Changing a minibinder against a DUF306 domain-containing protein

The target is a DUF306 domain-containing protein from Terriglobia.

Target sequence: MRRALLLMPLAAACWAGAAYGTWKLNVAQSTFGGDTQPKSLTVRIEPHSKGEVFTFDRIEADGRVTSSSILLYLDGAERDFRDKECSGTQSSRRIDSNTIEILRNCGADAWTKLVRRTAPKDQLVLEISEQRHGGRRYDRRLVFEKR

Starting minibinder: EQEEIELTLTAEELAEIIEAFKAAPPEERKAVVYTKYNELIYKKIENMGGSVTEEEKARLAARFFEYLLEVMEEEEEEEEEEEQ

The two are predicted to dock like this:
């Protein structure tokens, strides 16, 4: 009994940490589905007492340098969400040891689904399905390598 | 309520920092970038809304500064390799 309980916390900590770190976009292995391609993109994933902090550092095609950040609770609960393009809801949840899902609903016809997977060989993949206002779809597969 | 928080420098603002970085001796570059960064970022941080906590603002600003230093150091390394 005691030995099994002690092993469970350690196992959870090990797989929870697989995504932590800094990840750089591999443009050649990625597809942008008709959306604009950044000049560079780095993702940083960090632990937080309430979940994870997910940060995007990027240089845009027009030369702007942007960093954005969000706390992911990973508990499946739907929360009110806003940024300059969305006023709606967001949820995030862990699907399995290597996979999380983020859902955003931004009104009648706008939504985003992001599935993040960690893979062997220090690879992170974001599969992003998105419909913007007006019904236009963007399906992206972004492949990152550990930096 | 959740919010994705964002901090952006324009291409012109970045160019000012890069020029100051390149003009400075290597041992002064971090301090020069820090000075220019604070001059440009102070107003942007003040303009963030009340839904963003001071802790979130500080964390994003600190991460952004670290990112800018990495970009500038990588550019210097590439230029040194090309010159040799």
């Amino acid at each position: 009994m005691r030995r099994a309980l002690l092993l469970m916390p350690l196992a959870a900590a090990c797989w929870a940490g697989a995504a932590y770190g800094t990840w750089k976009l591999n443009v050649a292995q990625s597809t942008f589905g008709g959306d604009t391609q950044p000049k560079s993109l780095t993702v940083r994933i960090e632990p937080h007492s309430k979940g994870e902090v997910f940060t995007f550092d990027r240089i845009e095609a027009d030369g702007r340098v942007t960093s954005s950040s969000i706390l992911l609770y990973l508990d499946g609960a739907e929360r009110d969400f806003r940024d300059k393009e969305c006023s709606g809801t967001q949820s995030s949840r862990r699907i399995d040891s290597n996979t999380i899902e983020i859902l955003r609903n931004c009104g009648a016809d706008a939504w985003t689904k992001l599935v993040r997977r960690t893979a062997p060989k220090d690879q992170l993949v974001l599969e992003i399905s998105e419909q913007r206002h007006g019904g236009r779809r963007y399906d992206r597969r972004l492949v990152f390598e550990k930096r | 309520e959740q919010e994705e928080i964002e901090l952006t420098l324009t291409a012109e603002e970045l160019a000012e920092i890069i020029e100051a970085f390149k003009a400075a001796p290597p041992e002064e570059r971090k301090a020069v970038v820090y000075t220019k960064y604070n001059e440009l970022i102070y107003k942007k941080i003040e303009n963030m809304g009340g839904s963003v906590t001071e802790e979130e603002k500080a964390r994003l600003a600190a991460r952004f500064f670290e990112y800018l230093l990495e970009v500038m150091e990588e550019e210097e390394e590439e230029e040194e390799e090309e010159e040799q």

Every structure and effect reported here comes from computer prediction, not measurement.

1. Changing the binder's Thr8 to Glu leaves predicted binding about the same. Thr8 touches the target's Arg64 and hydrogen bonds to its Thr66; glutamate rests against Thr66 and forms a salt bridge with target Lys84. Binder Glu6 meanwhile loses its bridge to target Arg58, so gains and losses may cancel. The starting design remains the incumbent, the best so far.

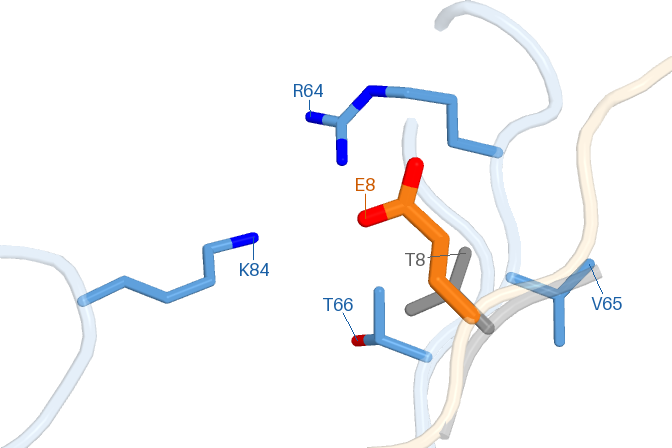
Thr8 to Glu near target Arg64, Thr66 and Lys84, with the old side chain gray, the new one orange and target residues blue. Only one of the repeated predictions is pictured each time, with dashes for its possible hydrogen bonds; only those that persist from model to model count as bonds in the text.

2. With binder Glu6 changed to Leu, predicted binding is much weaker. Glutamate lies across the target's Thr66 and Ser68 and pairs with its Arg58 and Lys84. Leucine keeps only the Ser68 contact, and binder Thr8 also loses its hydrogen bond. A hydrocarbon side chain probably suits this polar, positively charged patch poorly.

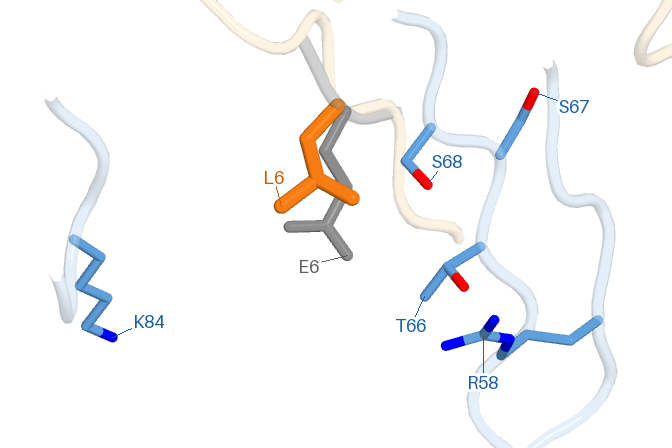
Glu6 to Leu near target Arg58, Thr66, Ser68 and Lys84.

3. A candidate combining Ile5 to Val, Glu6 to Leu and Glu70 to Leu is predicted to bind far worse. Val5 preserves the backbone hydrogen bond to target Ser69, but Leu6 again gives up its salt bridges, and Leu70 cannot pair with target Arg147. Leu6 is damaging alone, so it could account for the result.

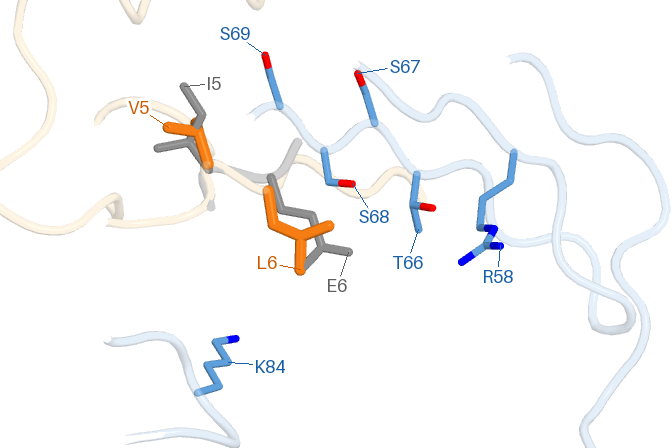
Glu6 to Leu and Ile5 to Val near target Arg58, Ser68, Ser69 and Lys84.

4. Changing Glu3 to Pro, Leu7 to Phe and Met48 to Gln makes predicted binding much weaker. The candidate cannot be placed reliably on the target. In the incumbent, Leu7 bonds backbone to backbone with target Ser67, Glu3 only grazes the target, and Met48 has no lasting contact. Proline or the bulky ring might distort the binding strand, but their effects cannot be separated.

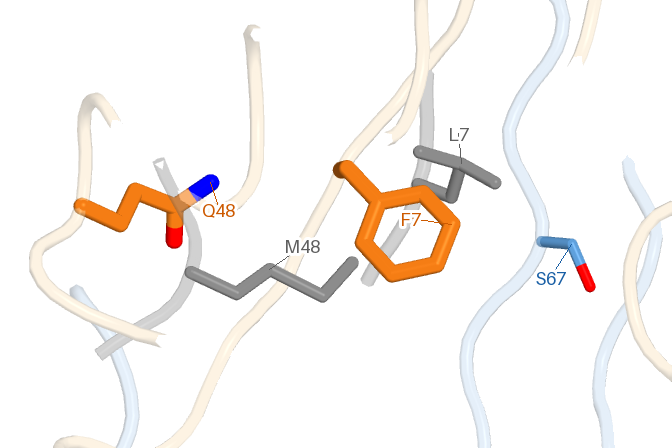
Leu7 to Phe and Met48 to Gln, laid onto the incumbent's pose, with target Ser67.

5. When binder Glu6 becomes Phe, the candidate is predicted to bind far worse. No dependable binding arrangement emerges. Like leucine, phenylalanine offers no charge to the target's Arg58 and Lys84, which supports the inference that this site disfavors hydrophobic side chains.

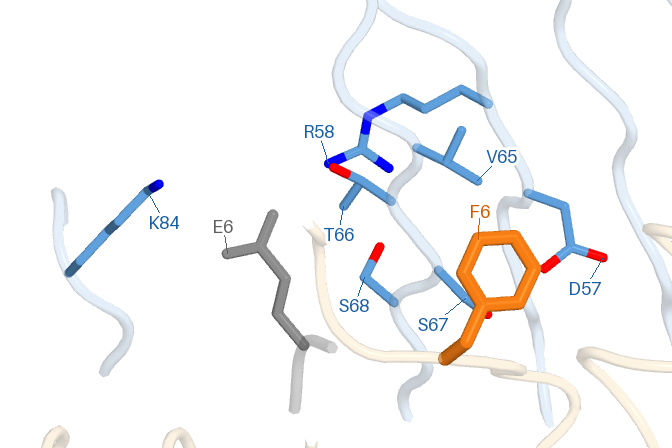
Glu6 to Phe, laid onto the incumbent's pose, near target Arg58, Thr66, Ser68 and Lys84.

6. Changing Tyr67 to His, in the binder's third helix, makes predicted binding stronger. Both rings lie against the target's Asp57 and Val65, but histidine trades a hydrogen bond to target Ser40 for one to the backbone of target Arg58. Along the helix, Leu60, Arg63 and Val71 gain contacts with the target's Ser68, Thr55 and Val65, respectively. The smaller polar ring may let the helix sit more snugly. This candidate becomes the incumbent.

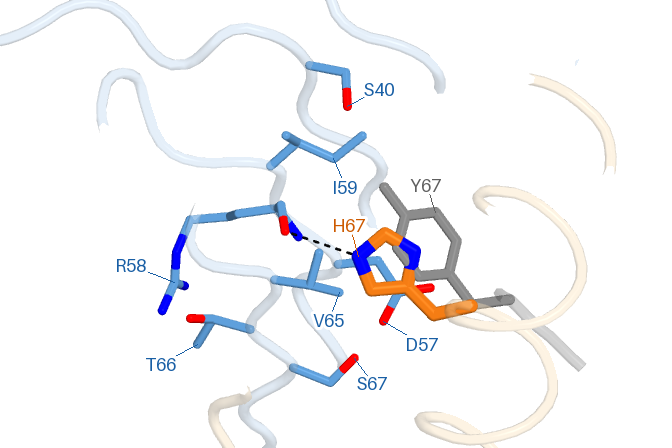
Tyr67 to His near target Ser40, Asp57, Arg58 and Val65.

7. Together, Gln2 to Arg, Glu4 to Phe and His67 to Lys give much weaker predicted binding. The candidate's position on the target is uncertain. Gln2 normally hydrogen bonds to target Gln90 and the backbone of target Leu71, while Glu4 bonds to the target's Ser68 and pairs with its Arg104. Both polar side chains are replaced along with the His67 ring, so no single cause stands out.

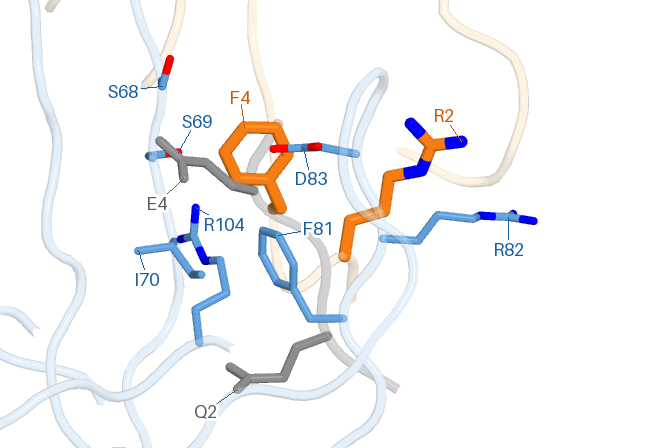
Glu4 to Phe and Gln2 to Arg near target Ser68, Phe81, Arg82 and Arg104.

8. The candidate with Glu1 to Asp, Leu9 to Asp and Arg63 to Tyr is predicted to bind far worse. It has no trustworthy placement. In the incumbent, Glu1 touches target Asp80, Leu9 bonds to the backbone of target Val65, and Arg63 pairs with target Glu46. Aspartate is a poor strand former and might unsettle position 9, though that change is not isolated.

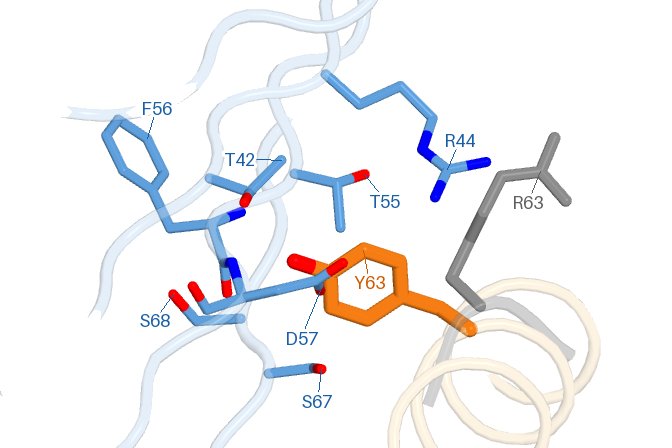
Arg63 to Tyr, laid onto the incumbent's pose, near target Arg44, Thr55 and Asp57.

9. For binder Phe64 to Trp, predicted binding is much weaker. Phenylalanine covers the target's Val65, Thr66 and Ser67, the same strand that the binder's own strand pairs with. With tryptophan the complex cannot be modelled with confidence, suggesting that the larger ring does not fit.

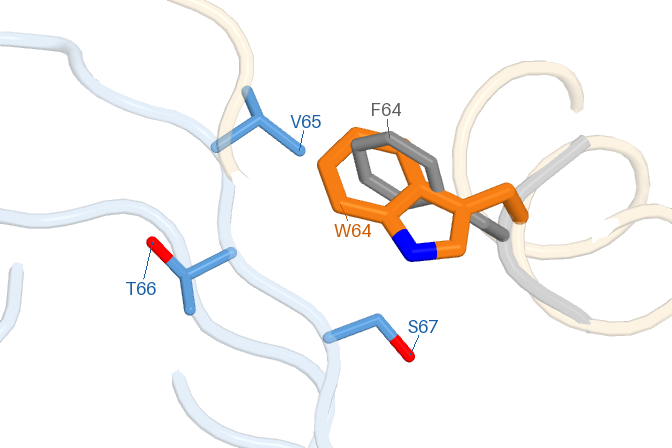
Phe64 to Trp beside target Val65, Thr66 and Ser67.

10. Changing Ala11 to Pro has little effect on predicted binding. Alanine only brushes target Arg64, whereas proline rests against it. The site lies at the beginning of the binder's first helix, where proline is often tolerated. The incumbent keeps Ala11.

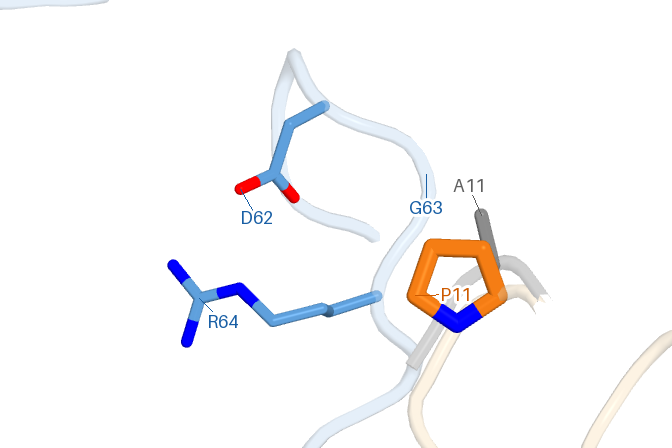
Ala11 to Pro near target Asp62, Gly63 and Arg64.

11. With Glu4 to Asp, Ile5 to Leu and Leu9 to Met, the candidate is predicted to bind worse. Leu5 and Met9 retain their backbone bonds to the target's Ser69 and Val65. Asp4 still pairs with target Arg104 but loses the hydrogen bond to target Ser68. Its shorter reach is a plausible cause, although the other changes may contribute.

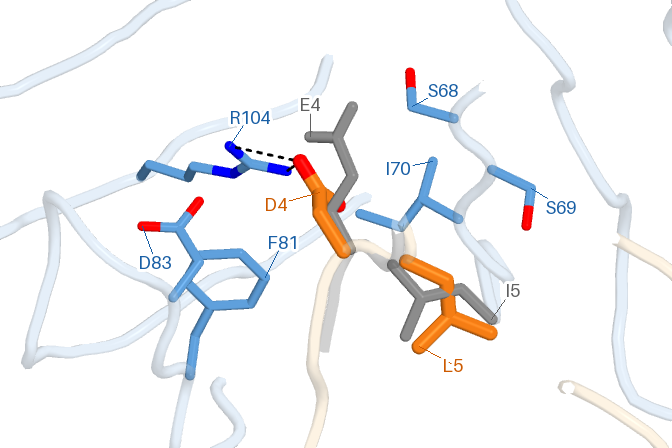
Glu4 to Asp and Ile5 to Leu near target Ser68, Ser69 and Arg104.

12. Predicted binding is much weaker after Thr8 to Ile, Arg63 to Glu and Glu66 to Gln. Ile8 touches target Thr66 without hydrogen bonding to it. Glu63 gains a salt bridge with target Arg44 but now faces the like charge of target Glu46, and Gln66 drops the bridge that Glu66 makes to Arg44. The new pairing apparently cannot offset the combined losses.

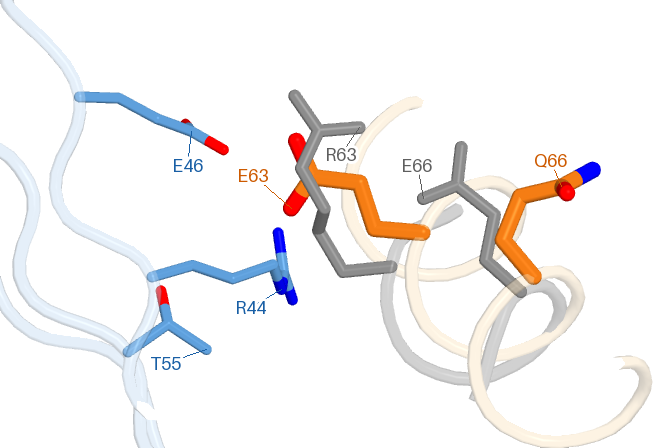
Arg63 to Glu and Glu66 to Gln near target Arg44, Glu46 and Thr55.

13. A candidate carrying Arg59 to Glu, Phe64 to Leu and His67 to Phe is predicted to bind far worse. Glu59 loses contact with target Val53, and Leu64 reaches target Ser67 but no longer its Val65 or Thr66. Phe67 adds contact with target Ile59 yet cannot hydrogen bond to the backbone of target Arg58. Any of these losses could loosen the helix.

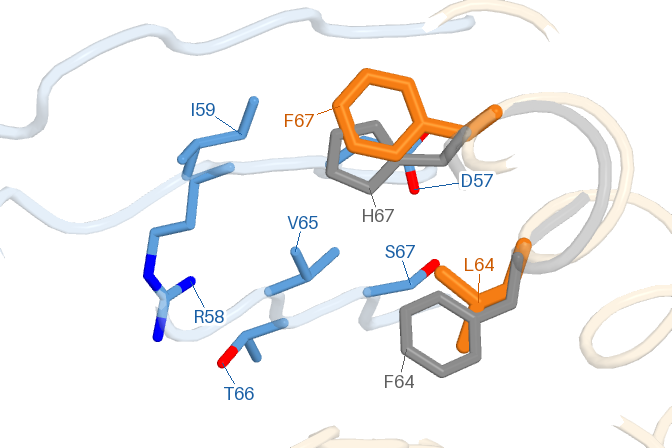
His67 to Phe and Phe64 to Leu near target Arg58, Ile59, Val65 and Ser67.

14. Combining Glu4 to Trp, Leu7 to Lys and His67 to Val yields much weaker predicted binding. No reliable complex is obtained. Tryptophan removes the charge facing target Arg104, lysine puts a charge into the binder's pairing strand, and valine lacks histidine's hydrogen-bonding ring. Which matters most is unresolved.

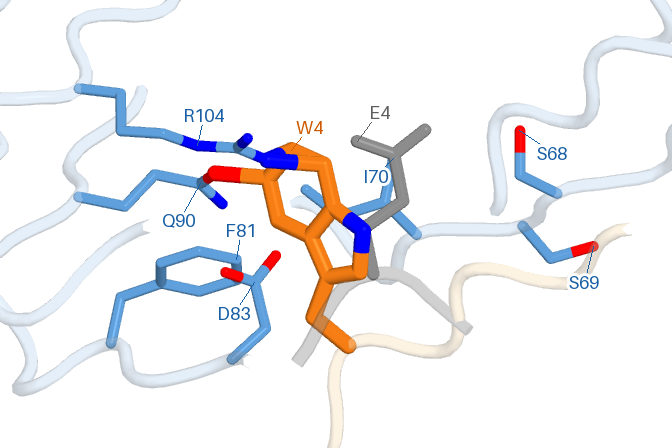
Glu4 to Trp near target Ser68, Ile70, Phe81 and Arg104.

15. When Gln2 to Arg, Glu4 to Met and Val71 to Ala are combined, the candidate is predicted to bind far worse. Arg2 merely skims target Leu71, losing glutamine's hydrogen bonds. Met4 still touches the target's Ile70 and Phe81 but bonds to neither its Ser68 nor its Arg104. Ala71 keeps target Ile59 but loses Val65. A new backbone bond from binder Glu3 to target Leu71 evidently does not compensate.

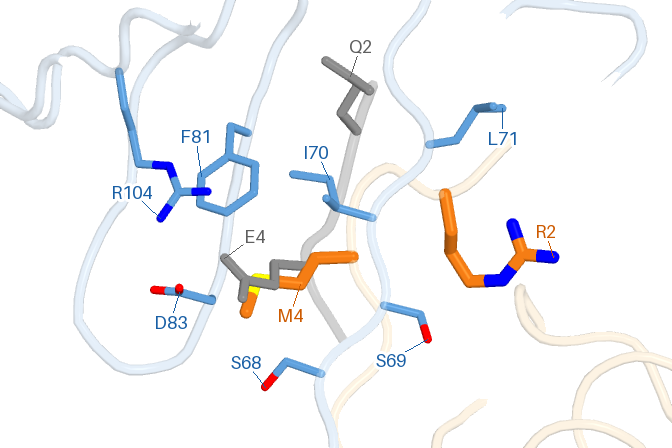
Glu4 to Met and Gln2 to Arg near target Ile70, Leu71, Phe81 and Arg104.

16. Glu1 to Lys, Arg63 to Trp and Glu66 to Gln together make predicted binding much weaker. Lys1 brings a positive charge close to target Arg82. Trp63 leans on target Arg44 but loses the target's Thr55 and Glu46, while Gln66 again has no stable partner. Repulsion and lost pairings may both contribute.

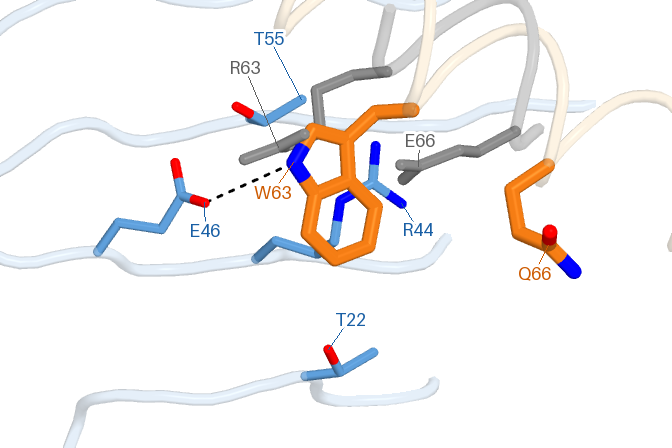
Arg63 to Trp and Glu66 to Gln near target Arg44, Glu46 and Thr55.

17. With Glu3 to Val, Thr8 to Glu and Leu68 to Ile, the candidate is predicted to bind better. Val3, like glutamate, hardly meets the target. Glu8 lies against the target's Arg64 and Thr66 and forms a salt bridge with Arg64, and Ile68 reaches target Val65, which leucine does not steadily touch. The bridges from binder Glu6 to target Arg58 and binder Glu66 to target Arg44 disappear, so neither seems essential. Glu8 alone makes no clear difference in the first candidate, and the credit stays with the combination. All three changes pass into the new incumbent.

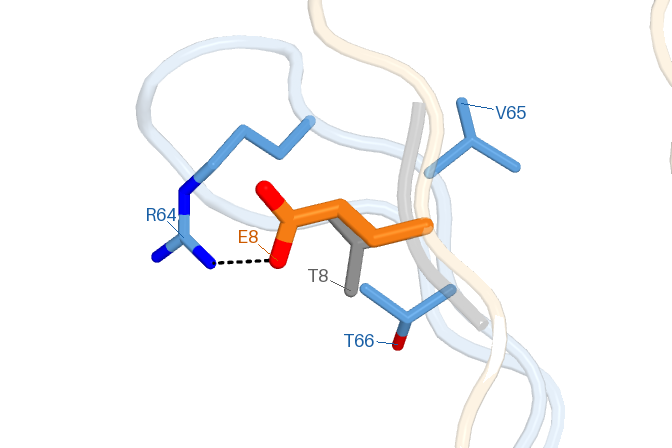
Thr8 to Glu near target Arg64, Val65 and Thr66.

18. Changing binder Arg63 to His leaves predicted binding essentially unchanged. Histidine keeps the contacts with the target's Arg44 and Thr55, avoids arginine's like-charge encounter with Arg44, and hydrogen bonds to target Glu46. Binder Glu70 also pairs with Arg44. The contacts do not explain why these gains bring no benefit, and the incumbent stands.

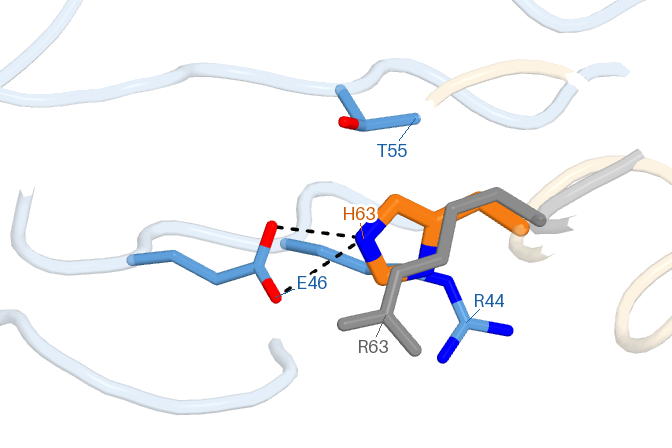
Arg63 to His near target Arg44, Glu46 and Thr55.

The best design overall is candidate 17, which carries Glu3 to Val, Thr8 to Glu, Tyr67 to His and Leu68 to Ile. It is predicted to bind better than the start, with a confidently modelled interface.

Final minibinder: EQVEIELELTAEELAEIIEAFKAAPPEERKAVVYTKYNELIYKKIENMGGSVTEEEKARLAARFFEHILEVMEEEEEEEEEEEQ

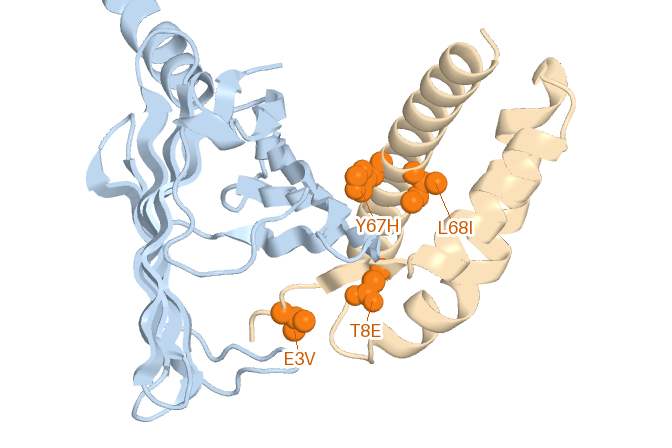
The final complex, with the target pale blue, the binder pale orange and side chains that differ from the start as orange spheres.

The predictions favor a binder strand whose positions 5, 7 and 9 pair backbone to backbone with the target's Ser69, Ser67 and Val65. Polar side chains suit the positions around them: Gln2 for its hydrogen bonds, Glu4 reaching target Ser68 and Arg104, Glu6 over target Thr66 and Ser68, and either Thr8 or Glu8 beside target Arg64.

On the binder's third helix, the predictions favor Phe64 over the target strand and a compact polar ring, His67, bonding to the backbone of target Arg58. Aliphatic Leu60, Ile68 and Val71 complete that face, and position 63 accepts Arg or His.

The clearest things to avoid are Leu or Phe at binder position 6 and Trp at 64, each predicted to weaken binding sharply on its own. Replacing Gln2, Glu4 or Leu7, or putting Glu, Tyr or Trp at 63, also fares poorly, but that evidence comes only from combined changes.